# Tuning a minibinder against a Bacteroidota aminotransferase

The target is a Bacteroidota protein annotated as an amino acid aminotransferase, possibly a single domain of it. The site spans loops bearing exposed aromatic residues, strands rich in charged side chains, and a neighbouring helix.

Target sequence: MKKLFILLCMTVSSFVASAQSANTFGKEINDKKAIEASALPAKMGDKTEMEAKVSGTVESVCQVKGCWMKVKLDNGETMRVMFKDYGFFVPKDIAGKTVVFEGEAQKKMVPVEHLQHYAKDAGQSKEEIAKITEPKQELTFIADGVLVK

Starting 94-residue binder: DILRELLEELLRVVEEAEGTWSPEALEEAIMSVMRRMMRRLKRSPGYKPEDERKLNRIFWDIMDMLERMRPSSNRERSFRRLRRELRERIREAA

This is the structural model for those sequences.
Amino acid sequence: MKKLFILLCMTVSSFVASAQSANTFGKEINDKKAIEASALPAKMGDKTEMEAKVSGTVESVCQVKGCWMKVKLDNGETMRVMFKDYGFFVPKDIAGKTVVFEGEAQKKMVPVEHLQHYAKDAGQSKEEIAKITEPKQELTFIADGVLVK
Amino acid sequence: DILRELLEELLRVVEEAEGTWSPEALEEAIMSVMRRMMRRLKRSPGYKPEDERKLNRIFWDIMDMLERMRPSSNRERSFRRLRRELRERIREAA
């Protein structure tokens, strides 16, 4: 009886360790049916918000506590991914890894005036600032859960 | 309402941090405020999902400005812009 009980405890401990994935954060999700991050703008169309499961490559992570990450889009653009209720974090060392995340995508139009102010603050020349003539769509995402591959 | 209170709290944090805090310390303080206010928002009478989205958009803009503050050459200008942005949003919420 004691030997059998010890064996059951060891198998339970192994099962618990196998069930606790160190690569899943927030709500548990899998990688099934994720769309590519680069396809997200087209999938959204005219919507300003949309629920999605997305796969992409991490460009950078918040170095304070992992409170946000940036995911690569097309043409050197990125999307900031924030976490539901600001209540969970990702590892700070996942830049370059593939992630899957699920939640709500949002987009907004940044007006020319704001883009020019940002460029001026970055030290761009008058000539460079003058080339900024069109507003820019920016994407963000609020993830309920993240899976790091 | 709670969105106005959030904006006023964020403004106080930015004003306290200006000239003395690292960008990292400011980011941590802002995150703490955001978590607290999100909890209050979801418990408030009259809570609507749009209010959560507005709060998330405010956070988005603030984090974007904080990233630009990390180069030391732009810090004072970035603090002024962050204060101006928060004051403007407070006036719009009135």

All structures and binding effects here are computer predictions, not measurements. Each round makes substitutions in the template, meaning the best design so far, and is compared with it.

## The target's loops and strands

Round 1 combines M34Y and N74I. Binder Met34 rests on target Tyr86, while Asn74, in a binder loop, hydrogen-bonds to the backbone of target Asp121. The pair is far inferior by the score and yields no reliable model of the complex. Crowding at Tyr86 or the lost hydrogen bond could be responsible.

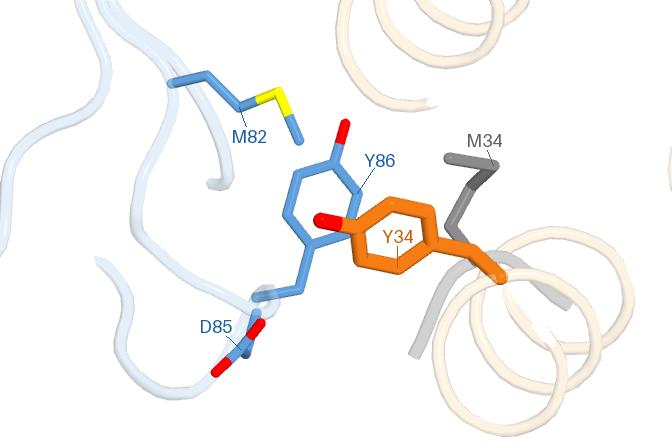
M34Y beside target Met82, Asp85 and Tyr86, with the old side chain gray, the new one orange and target residues blue. The close-ups each come from a single predicted structure, whose polar contacts are dashed; the text goes by what most predictions agree on, which may be fewer bonds.

Round 2 tries N56Y in binder helix 3, where the asparagine hydrogen-bonds to target Tyr86 and touches Ile142. The score marks it inferior. Tyrosine keeps Ile142, reaches Lys84 and hydrogen-bonds to Asp85, but the bond to Tyr86 disappears, as does binder Met38's contact with that ring. A small polar side chain probably fits this spot better.

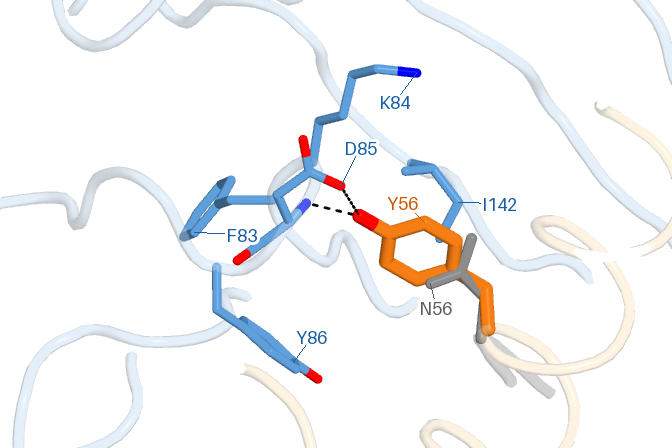
N56Y with target Phe83, Lys84, Asp85, Tyr86 and Ile142.

In round 3, F59Y adds a hydroxyl to a binder ring lying against target Met82 and Tyr86. This variant is inferior by the score. Both contacts survive, but the hydroxyl finds no hydrogen-bond partner on the target, so it may be costly to bury.

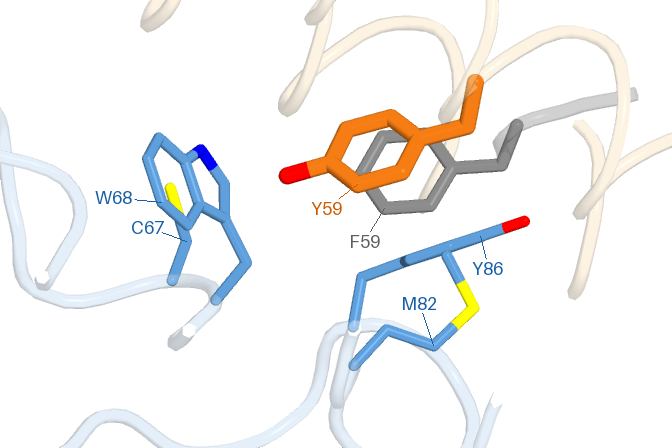
F59Y with target Cys67, Trp68, Met82 and Tyr86.

Round 4 pairs E28L with N56Y. Binder Glu28 touches target Val64 and forms a salt bridge with Lys65, and Asn56 has its bond to Tyr86. The result scores as inferior to the template. Leucine preserves the packing without the salt bridge, while Tyr56 bonds to the Asp85 backbone. Since N56Y loses ground alone, the leucine's own effect is unclear.

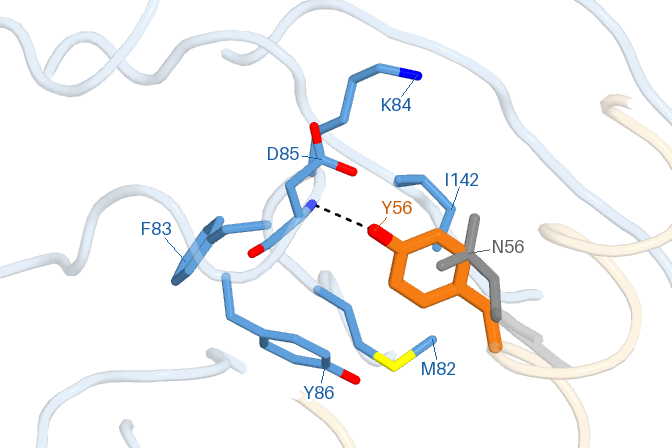
N56Y with target Met82 through Tyr86 and Ile142.

Round 5 makes E67L, replacing a helix 3 glutamate that forms salt bridges with target Lys70 and Arg80. By the score it is far inferior, and no trustworthy binding pose emerges. Leucine likely leaves those two positive charges without their shared partner.

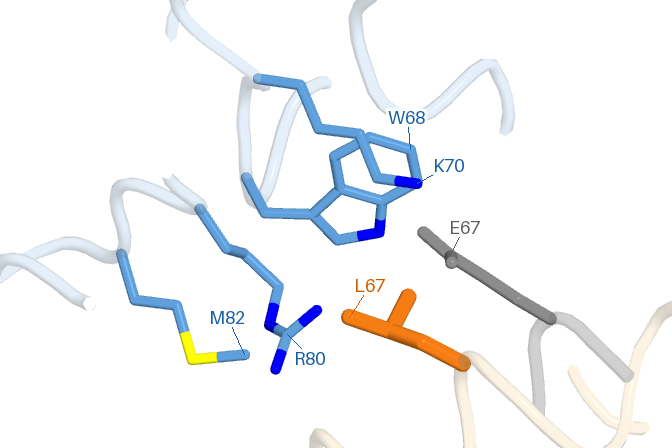
E67L with target Trp68, Lys70, Arg80 and Met82.

## The target's helix and loop patch

Round 6 tests R81F in binder helix 4, where the arginine pairs with target Asp121. It proves superior by the score and becomes the template. Phenylalanine settles against target His114, His117 and Tyr118, while binder Ser72 and Ser73 pick up contacts with Asp121. The gain may owe as much to removing arginine and letting that loop approach as to adding a ring.

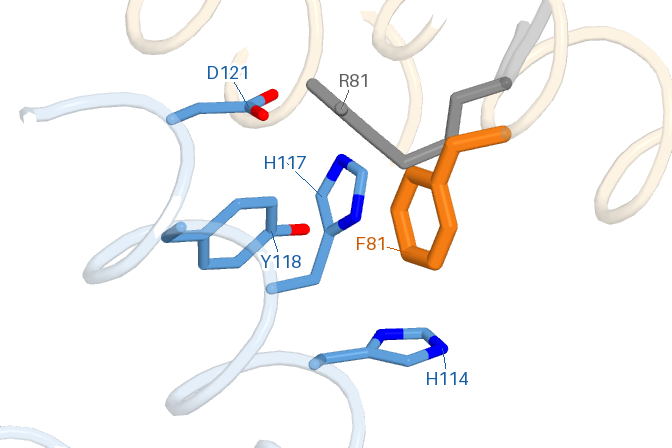
R81F with target His114, His117, Tyr118 and Asp121.

Round 7 brings E24D and M31H to helix 2. Binder Glu24 touches target Val64, and Met31 lies on Cys67 and Tyr86. The score rates the pair superior, so both are carried forward. Asp24 keeps Val64, and His31 adds Phe89 to the methionine's contacts. A ring plausibly suits this aromatic patch, though neither substitution can be credited separately.

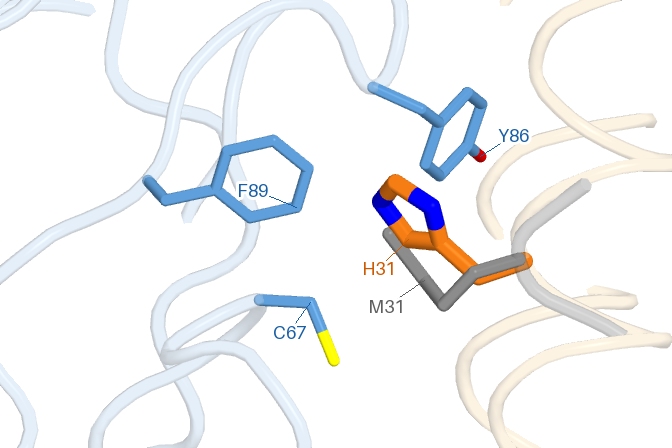
M31H with target Cys67, Tyr86 and Phe89.

Round 8 combines R75P and R84D in helix 4. Binder Arg75 has no lasting target contact, whereas Arg84 forms a salt bridge with target Glu113. This design comes out far inferior by the score. Neither new residue holds a contact with the target. Aspartate may repel Glu113, or proline may disturb the binder's helix.

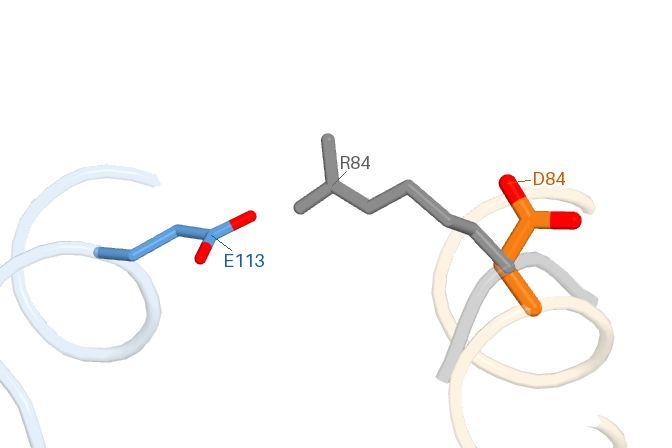
R84D with target Glu113.

Round 9 introduces R35M and N56M. Binder Arg35 lies against target Tyr86 and Gly87, and Asn56 bonds to Tyr86. Together they are inferior by the score. Both methionines touch Tyr86, and Met56 also meets Asp85, but the asparagine's hydrogen bond and binder Lys42's salt bridge to Asp85 are gone. Nonpolar packing seems a poor exchange here, although the two effects cannot be separated.

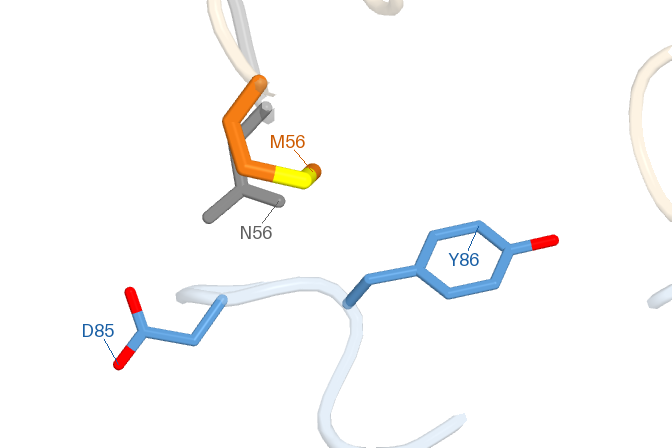
N56M with target Asp85 and Tyr86, the old binder overlaid on the new pose.

In round 10, R84A trims the binder arginine paired with target Glu113. The score is essentially unchanged, and the template stays. Alanine makes no stable contact, so this salt bridge looks dispensable. That points to the added negative charge or the proline as the trouble in round 8.

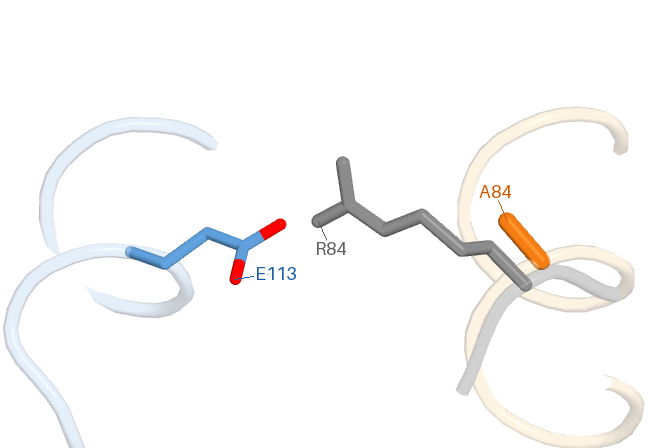
R84A with target Glu113.

Round 11 makes F81P, removing the binder ring that sits on target His114, His117 and Tyr118. It scores about level with the template and is not adopted. Proline loses those contacts, and binder Arg77 loses its salt bridge to Asp121. The contacts don't explain this tolerance, but it suggests the ring was not the main benefit in round 6.

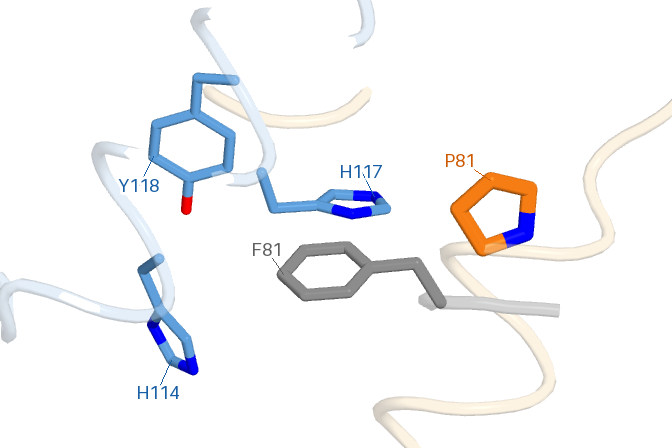
F81P with target His114, His117 and Tyr118.

## The face of binder helix 3

Round 12 joins N56Y with E67Q, changing the binder's hydrogen-bond partner for target Tyr86 and its salt-bridge partner for Lys70 and Arg80. The score places it far inferior. Tyr56 bonds to Asp85 and packs against Tyr86 and Ile142, while Gln67 merely touches Trp68. Glutamine is nearly glutamate's shape, so the missing charge probably compounds the tyrosine's cost.

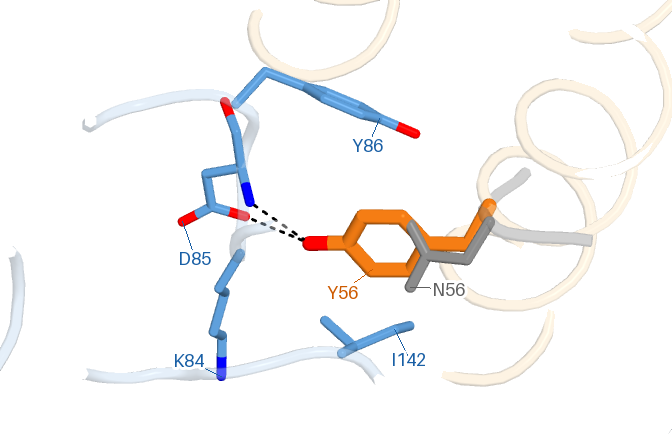
N56Y with target Lys84, Asp85, Tyr86 and Ile142.

Round 13 tries E67Y and E85Y. Binder Glu67 bridges target Lys70 and Arg80, and Glu85 hydrogen-bonds to His114 while sitting near the like-charged Glu113. The combination is far inferior by the score. Tyr67 lies against Trp68 and Lys70, and Tyr85 touches His114 without the hydrogen bond. Losing the charge at 67 is the likeliest cause, though Tyr85 may contribute.

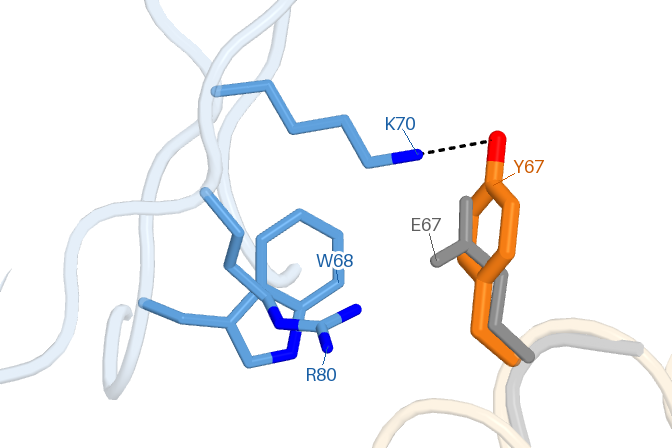
E67Y with target Trp68, Lys70 and Arg80.

Round 14 makes R68S, shortening a binder arginine that leans on target Tyr118. The score finds it superior, and it becomes the template. Serine retains Tyr118 and hydrogen-bonds to Asp121, as binder Ser72 now does too. The smaller side chain probably lets this region fit more closely around the aspartate.

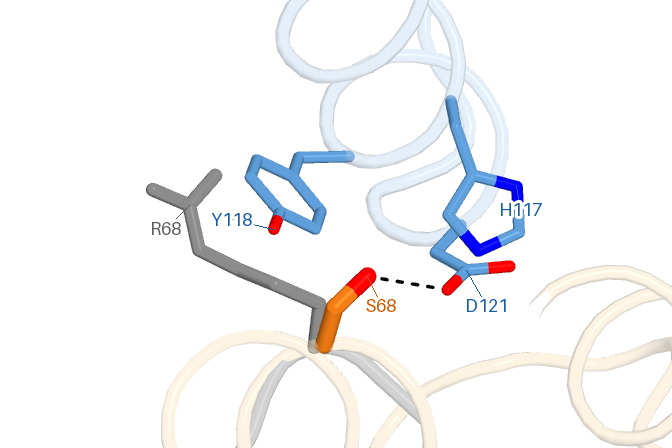
R68S with target His117, Tyr118 and Asp121.

Round 15 tests W60R, at a binder tryptophan spread across target Met82, Lys108 and Thr140. It is far inferior by the score. Arginine touches the same residues and even hydrogen-bonds to Thr140, but it puts positive charge beside Lys108. Repulsion and the loss of a broad nonpolar surface likely outweigh the new bond.

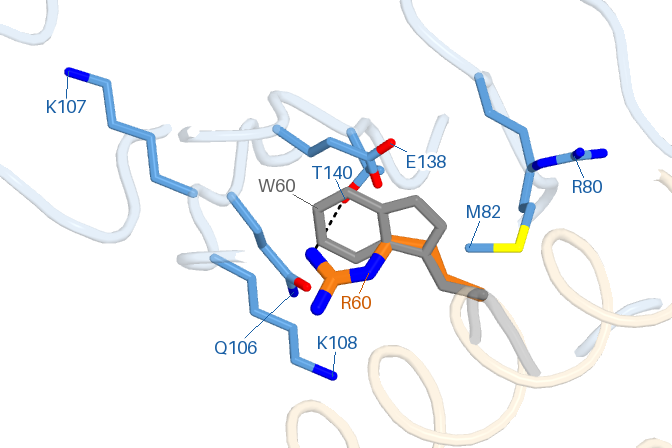
W60R with target Arg80, Met82, Gln106, Lys107, Lys108, Glu138 and Thr140.

## What this surface asks of a binder

The best design comes from round 14 and carries E24D, M31H, R68S and R81F. It is far superior to the start by the score, with a confidently modelled interface.

Final sequence: DILRELLEELLRVVEEAEGTWSPDALEEAIHSVMRRMMRRLKRSPGYKPEDERKLNRIFWDIMDMLESMRPSSNRERSFRFLRRELRERIREAA

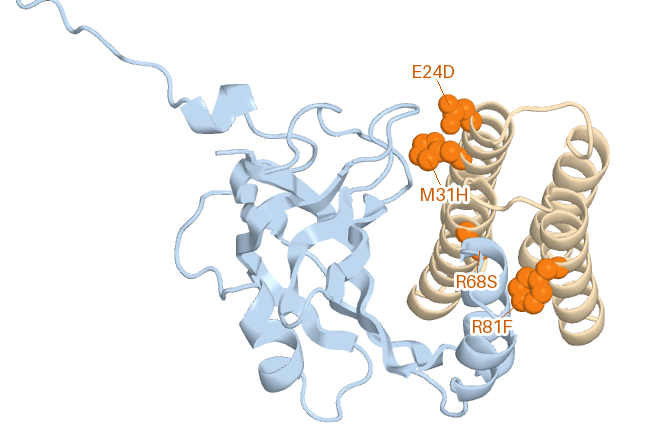
The final complex, with the target pale blue, the binder pale orange and side chains that differ from the start as orange spheres.

The predictions favor a negative charge at binder position 67, facing target Lys70 and Arg80, and a large aromatic at 60 over Met82 and Lys108. Around target Tyr86, they favor phenylalanine at 59 and a small hydrogen-bonding residue at 56. Histidine at 31 also fits, though it was tested only alongside Asp24. Near target Asp121, serine at 68 is preferred to arginine, and so is phenylalanine at 81, where proline does about as well. Position 84 tolerates alanine.

The changes to avoid for predicted binding are neutralizing Glu67, placing positive charge at 60, enlarging Asn56 and adding a hydroxyl to Phe59. The pairs M34Y with N74I and R75P with R84D are also strongly disfavored, with the responsible member of each unresolved.